# Binder mutations against Lactococcus YlbF

The target is the cell fate regulator YlbF (YheA/YmcA/DUF963 family) from Lactococcus.

Target sequence: MAKLHLHFADENIIALDDLADDLSHRFLDLAVVKAYTAKKLAFDSDDALQGKLRTLTENQAYIAHRPEIRSLQKELMMTDEIFQLKLAENDVQGALSELVIKIAGVISADISVDEHLPLKKGGHHGKKHTCGG

Starting minibinder sequence: QYAIFRLTIKKGGKEFEATVNFHPYFYYYDEDDDPFFPPPFDFKKFLKKLIRNLIKLWRLAKKAQ

In silico complex, binder last:
């Protein structure tokens, strides 16, 4: 990758927009992002799967009283296409985190970047996540 | 996946902080009230917000000197 050297100027808003465009194109060209994009397109285009997801969403208020809706939720959570999309998303998250750290470092070596786990703790998945930062 | 990027700079005995959020489609995987279908993620918009917040933090740190 070419060396990214930002010369910070107070009035260069056009340069910021152009830099954001260039970084976005380069990010989207990463292999892990292309893989995610392909899986997302397949996910969005899977009419049977999307129909099931819509049914779950439309009936979510009744899930406690409807065994068939609970069964649908469980089926969707075990769907390989959804699982593979989640794995690809995790890879994109890793690439995004590296990019954030790199951009922050170019602006100032004194900036610390921390990635925090989900803020909601009311819905337990059987194990608690440790908030270590 | 739900991620918050916390950006912190310490200068002159002071600490300044900003956050930028990442909201992918499966950000709502827990069984609470989160939907399965979040809006599309706009990488350009995210990057512009990130860079603006970083510049803001840097400027605040310079003033604290």

The complexes are computer models, and every binding outcome is a prediction drawn from them.

## p.Lys44Tyr

Does p.Lys44Tyr compromise predicted binding relative to the reference, the best binder so far?

Result: Yes, so the starting design remains the reference. Lys44, in the binder's helix, forms salt bridges with target Asp17 and Asp21. Tyrosine only packs against target Ser24, and the pose shifts. This acidic patch probably favors a positive charge.

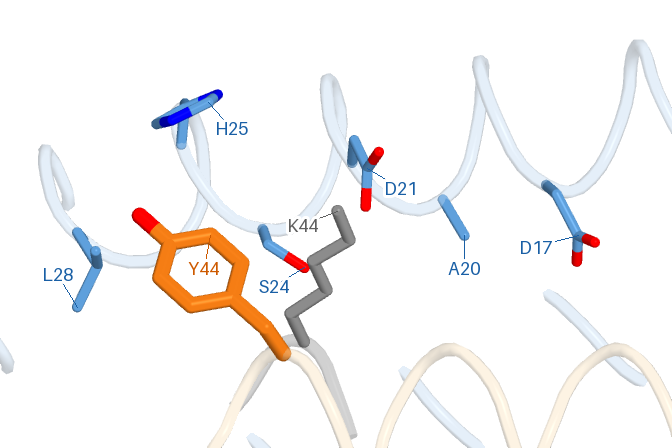
p.Lys44Tyr near target Asp17, Asp21 and Ser24, with the old side chain gray, the new one orange and target residues blue. Each close-up shows one of several predicted models, with close polar atoms joined by dashes; the text counts only contacts that most of the models share.

## p.Lys10Gly and p.Lys44Asn

If you tried p.Lys10Gly with p.Lys44Asn, what would you anticipate?

Result: A large predicted decline. Asn44 hydrogen-bonds to target Asp21 and Ser24 but cannot form salt bridges. Strand position 10 only grazes target Asp110 either way, though glycine may loosen the strand, and neighboring Lys11 loses its bridge to Asp110. Either mutation could contribute.

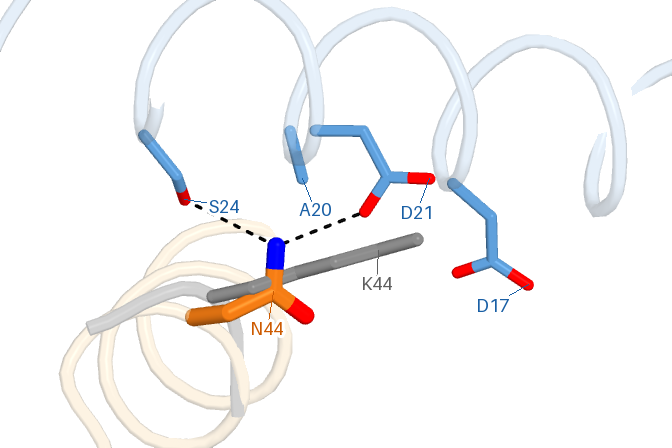
p.Lys44Asn beside target Asp17, Ala20, Asp21 and Ser24.

## p.Leu47Gln

Estimate whether p.Leu47Gln improves, impairs or maintains binding.

Result: It likely impairs it. Helix residue Leu47 packs against target Leu23. Glutamine keeps that contact and reaches target Leu99, but its polar amide probably sits poorly among leucines.

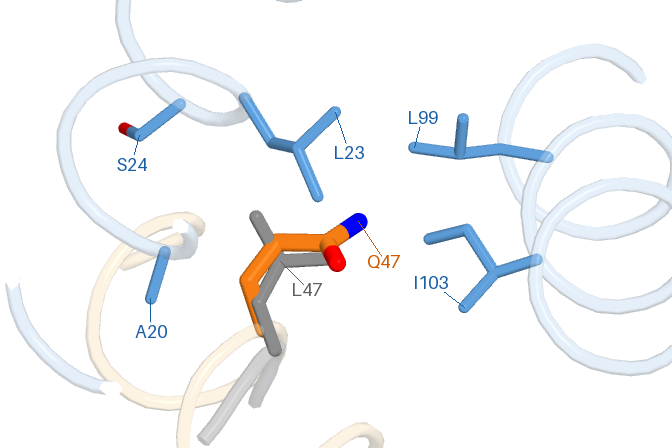
p.Leu47Gln with target Leu23, Leu99 and Ile103.

## p.Tyr29Lys and p.Phe46Val

If we introduce p.Tyr29Lys and p.Phe46Val, should the binder improve?

Result: No, expect a steep decline. Loop position 29 has no stable contact before or after. Helix residue Phe46 covers target Leu96 and Val100, a contact the smaller valine loses as the pose shifts. That loss is a plausible cause, though not tested alone.

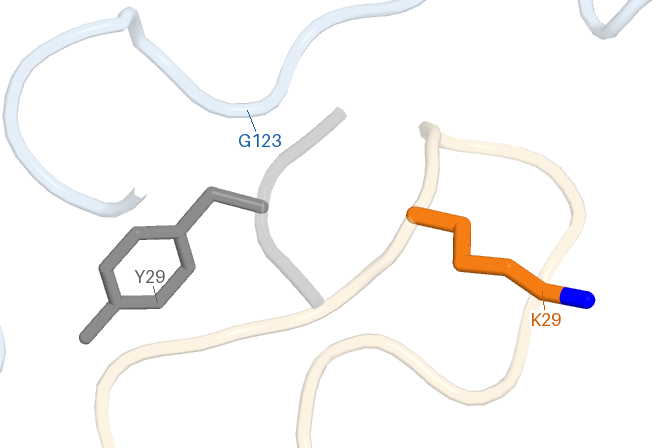
p.Tyr29Lys and target Gly123, with the old binder overlaid on the new pose.

## p.Ala3Thr and p.Tyr25Asp

Do p.Ala3Thr and p.Tyr25Asp compromise binding?

Result: No, predicted binding is intact, and the reference stays. On the binder's first strand, Thr3 turns a faint contact with target Gln93 into a hydrogen bond. Loop residue 25 still packs against target Lys40 but trades a backbone hydrogen bond to Glu89 for a bond to Tyr36. Gains and losses may cancel.

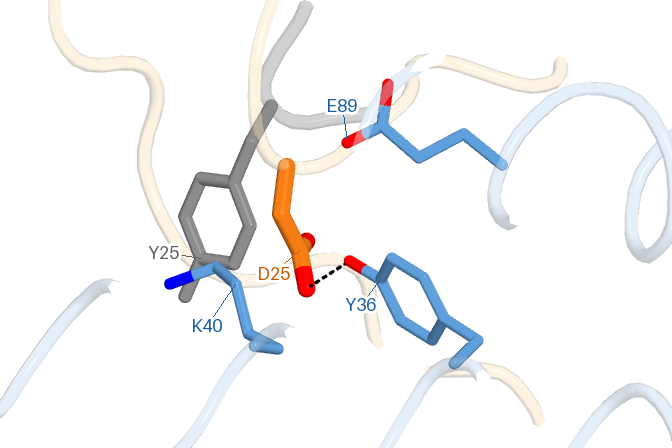
p.Tyr25Asp with target Tyr36, Lys40 and Glu89.

## p.Tyr2Phe, p.Asp30Asn and p.Phe36Pro

What would you anticipate from combining p.Tyr2Phe, p.Asp30Asn and p.Phe36Pro?

Result: Essentially no predicted change, despite a shifted pose. Binder residue 2 loosens its packing on target Pro118, while binder Gln1 gains contact there. Loop position 30 only brushes the target, and helix position 36 has no lasting contact in either form.

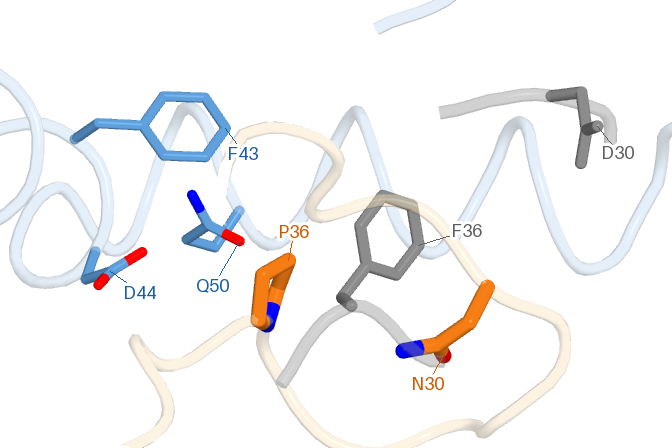
p.Asp30Asn and p.Phe36Pro with target Phe43, Asp44 and Gln50, the old binder overlaid on the new pose.

## p.Phe36Ala

Is p.Phe36Ala likely to improve, impair or maintain binding?

Result: It likely maintains it. Neither side chain holds a steady target contact, so the ring appears dispensable in this reference.

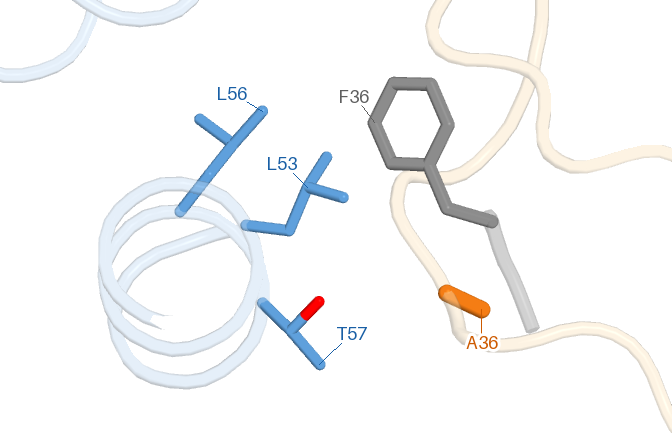
p.Phe36Ala with target Leu53, Leu56 and Thr57.

## p.Lys44Asp and p.Leu54Met

Should we expect improvement from p.Lys44Asp with p.Leu54Met?

Result: No, expect a decline. Asp44 replaces the lysine's salt bridges with a negative charge close to target Asp21. Further along the helix, Met54 keeps leucine's contacts with target Ile103, Ala104 and Ile107, exchanging Ile111 for Val100. Charge reversal fits the other setbacks at position 44, but methionine may contribute.

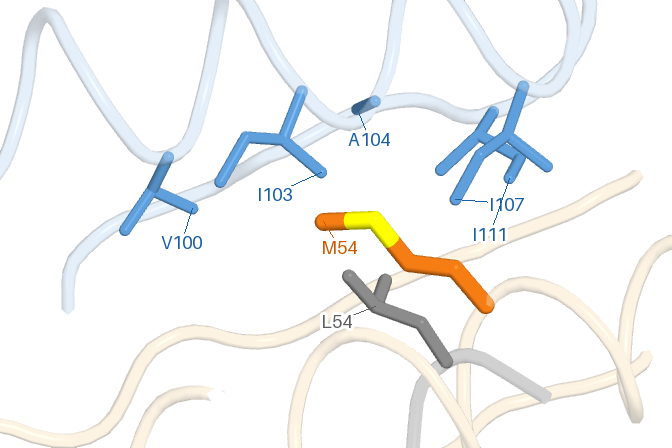
p.Leu54Met among target Val100, Ile103, Ala104, Ile107 and Ile111.

## p.Ile55Val

Tell me whether p.Ile55Val compromises binding.

Result: No, predicted binding holds. The shorter helix side chain loses isoleucine's contact with target Phe8, which therefore seems to matter little.

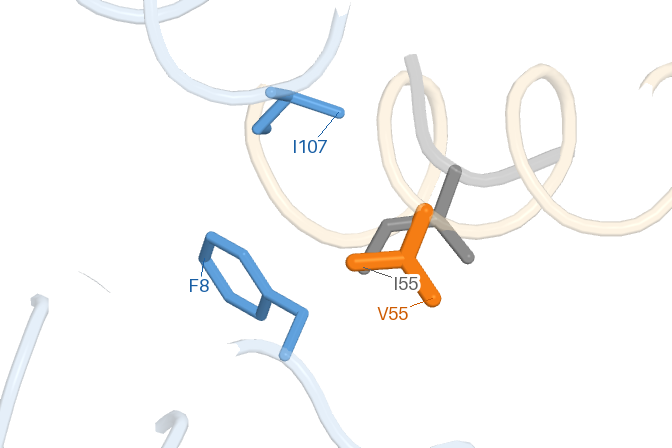
p.Ile55Val with target Phe8 and Ile107.

## p.Phe43Val

If you tried p.Phe43Val, what outcome would you anticipate?

Result: A predicted improvement, making this variant the reference. Phe43 packs against target Phe27, whereas valine also contacts Ser24 and Leu28 in a shifted pose. The smaller hydrophobic side chain may let the binder's helix settle better against the target's.

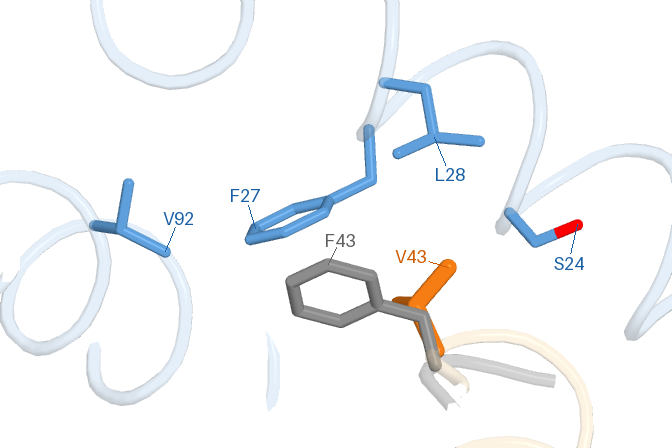
p.Phe43Val with target Ser24, Phe27 and Leu28.

## p.Leu7Val, p.Tyr29Arg and p.Leu54Glu

Estimate the combined effect of p.Leu7Val, p.Tyr29Arg and p.Leu54Glu.

Result: They likely impair binding severely, and no reliable complex emerges. In the reference, strand residue Leu7 packs on target Val113, Tyr29 makes a backbone hydrogen bond to target Lys86, and Leu54 sits among target Ile103, Ala104, Ile107 and Ile111. Burying glutamate there is a likely problem, but the mutations cannot be separated.

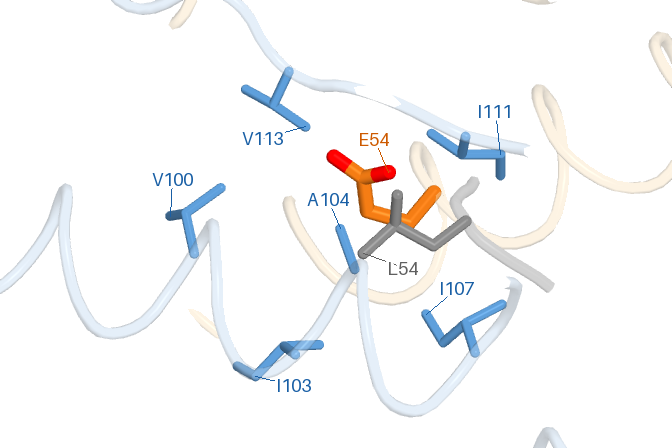
p.Leu54Glu with target Ile103, Ala104, Ile107 and Ile111.

## p.Asp33Lys and p.Pro40Leu

If we introduce p.Asp33Lys and p.Pro40Leu, should the binder improve?

Result: Yes, improvement is expected, and both join the reference. Loop position 33 has no stable target contact either way. Pro40 also has none, but leucine packs on target Leu28 as the pose shifts. Added hydrophobic contact and a steadier helix could explain the gain, although Lys33 may share the credit.

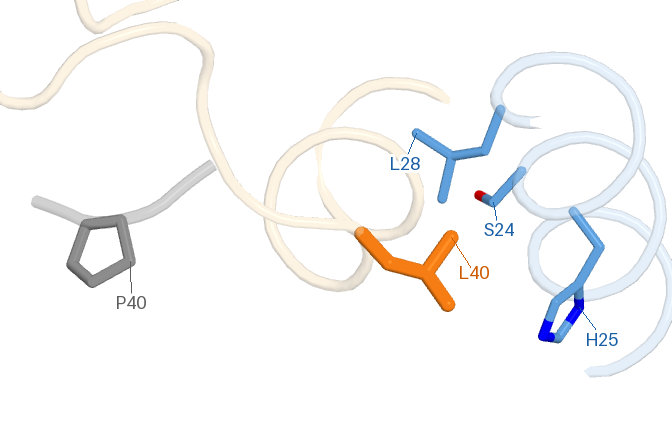
p.Pro40Leu with target Ser24, His25 and Leu28, the old binder overlaid on the new pose.

## p.Phe5Tyr and p.Ile51Met

Do p.Phe5Tyr and p.Ile51Met compromise binding?

Result: Yes, predicted binding suffers. On the first strand, Tyr5 gains hydrogen bonds to target Gln93 and Ser97 but loses phenylalanine's packing on Leu96 and Leu117. In the helix, Met51 retains contact with target Leu16 and Leu19 and adds Ala20. The pose shifts, and the contacts do not single out a cause.

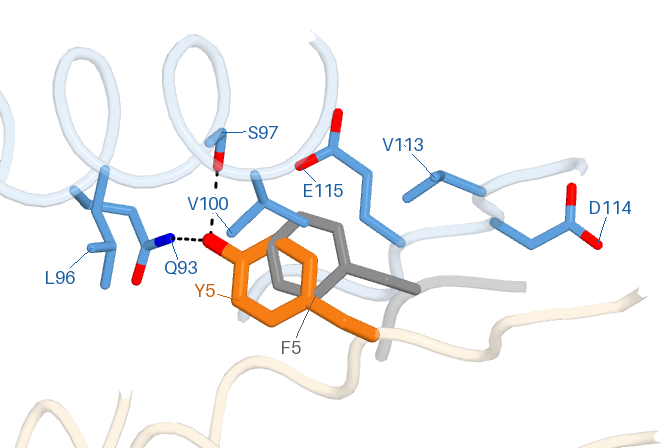
p.Phe5Tyr with target Gln93, Leu96, Ser97 and Val100.

## p.Phe5Tyr, p.Lys48Arg and p.Trp58Lys

What would you anticipate from p.Phe5Tyr, p.Lys48Arg and p.Trp58Lys together?

Result: Essentially no predicted change, so the reference stays. Tyr5 hydrogen-bonds to target Ser97 and loses Leu96. In the helix, Arg48 preserves the salt bridge to target Asp17 but drops packing on Leu16 and Ala20. Lys58 packs on target Ile107, as tryptophan does, and also hydrogen-bonds to its backbone.

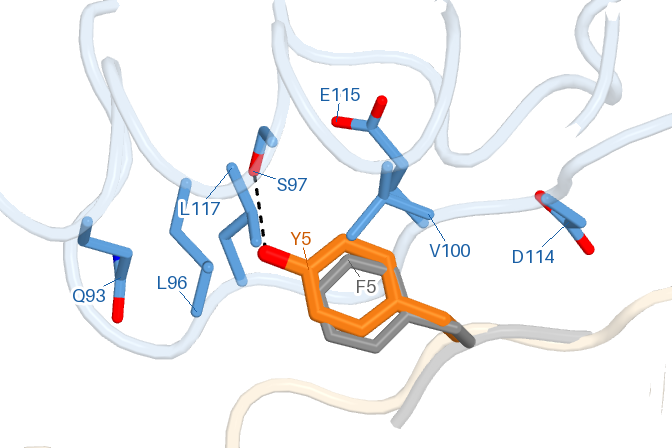
p.Phe5Tyr with target Leu96, Ser97, Val100 and Leu117.

## p.Phe5Tyr, p.Pro39Leu and p.Lys48Arg

Estimate whether p.Phe5Tyr, p.Pro39Leu and p.Lys48Arg improve, impair or maintain binding.

Result: They likely improve it, and all three enter the reference. Tyr5 again bonds to target Ser97, while Arg48 loses the bridge to target Asp17. Unlike proline, Leu39 packs against target Leu28 and Tyr36, and nearby binder residues Pro35 and Phe36 gain contacts too. Since the other two mutations also occur in the preceding neutral variant, Leu39 is the likeliest contributor, though it is never isolated.

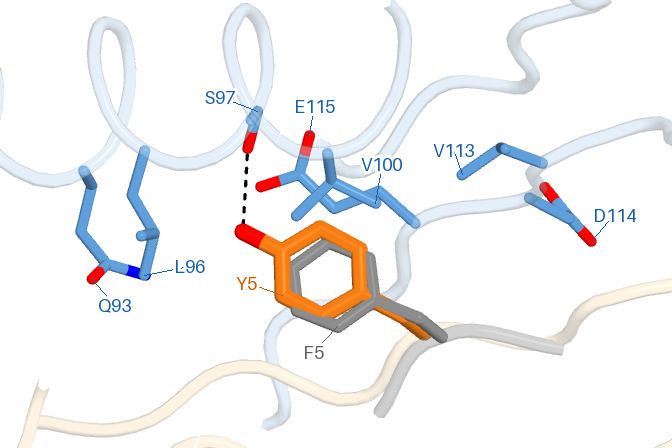
p.Phe5Tyr with target Ser97, Val100 and Glu115.

## p.Leu50Met

If we introduce p.Leu50Met, should we expect improvement?

Result: No, expect a decline. Both helix side chains pack against target Val100, so the contacts leave this unexplained. Methionine's greater flexibility may be a cost.

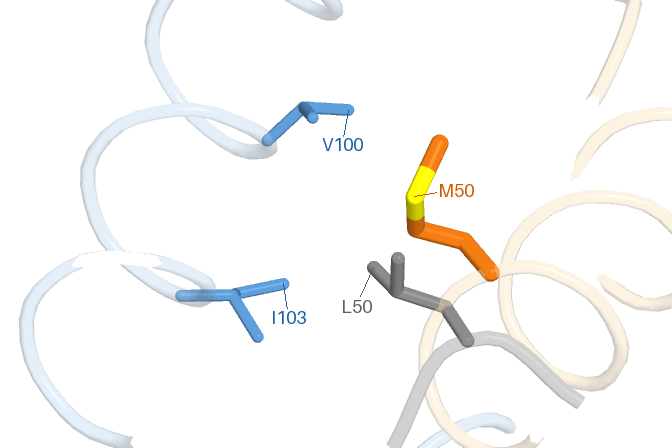
p.Leu50Met with target Val100 and Ile103.

## What the target wants from a binder

The best design carries p.Phe5Tyr, p.Asp33Lys, p.Pro39Leu, p.Pro40Leu, p.Phe43Val and p.Lys48Arg. It is predicted to bind far better than the start, with a confidently modeled interface.

Final sequence: QYAIYRLTIKKGGKEFEATVNFHPYFYYYDEDKDPFFPLLFDVKKFLRKLIRNLIKLWRLAKKAQ

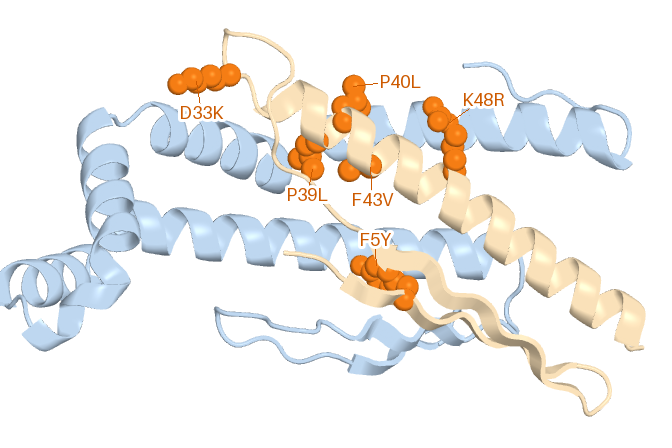
The final complex, with the target pale blue, the binder pale orange and side chains that differ from the start as orange spheres.

The predictions favor a hydrophobic helix face beside a paired strand. Binder residues 4, 6 and 8 make backbone hydrogen bonds with target His116, Asp114 and Ser112, while binder position 5 presents an aromatic ring to target Val100.

Along the binder's helix, the favored designs place Leu39, Leu40 and a compact Val43 around target Leu28. They keep Phe46 against target Leu96 and Val100, leucines at 47, 50 and 54 on the target's hydrophobic surface, and a positive Lys44 facing target Asp21. Position 55 tolerates a smaller side chain.

The predictions argue against removing or reversing the charge at binder position 44, and against glutamine at 47 or methionine at 50. Shrinking Phe46 and putting a charge at 54 also look risky, though both are tested only in combination.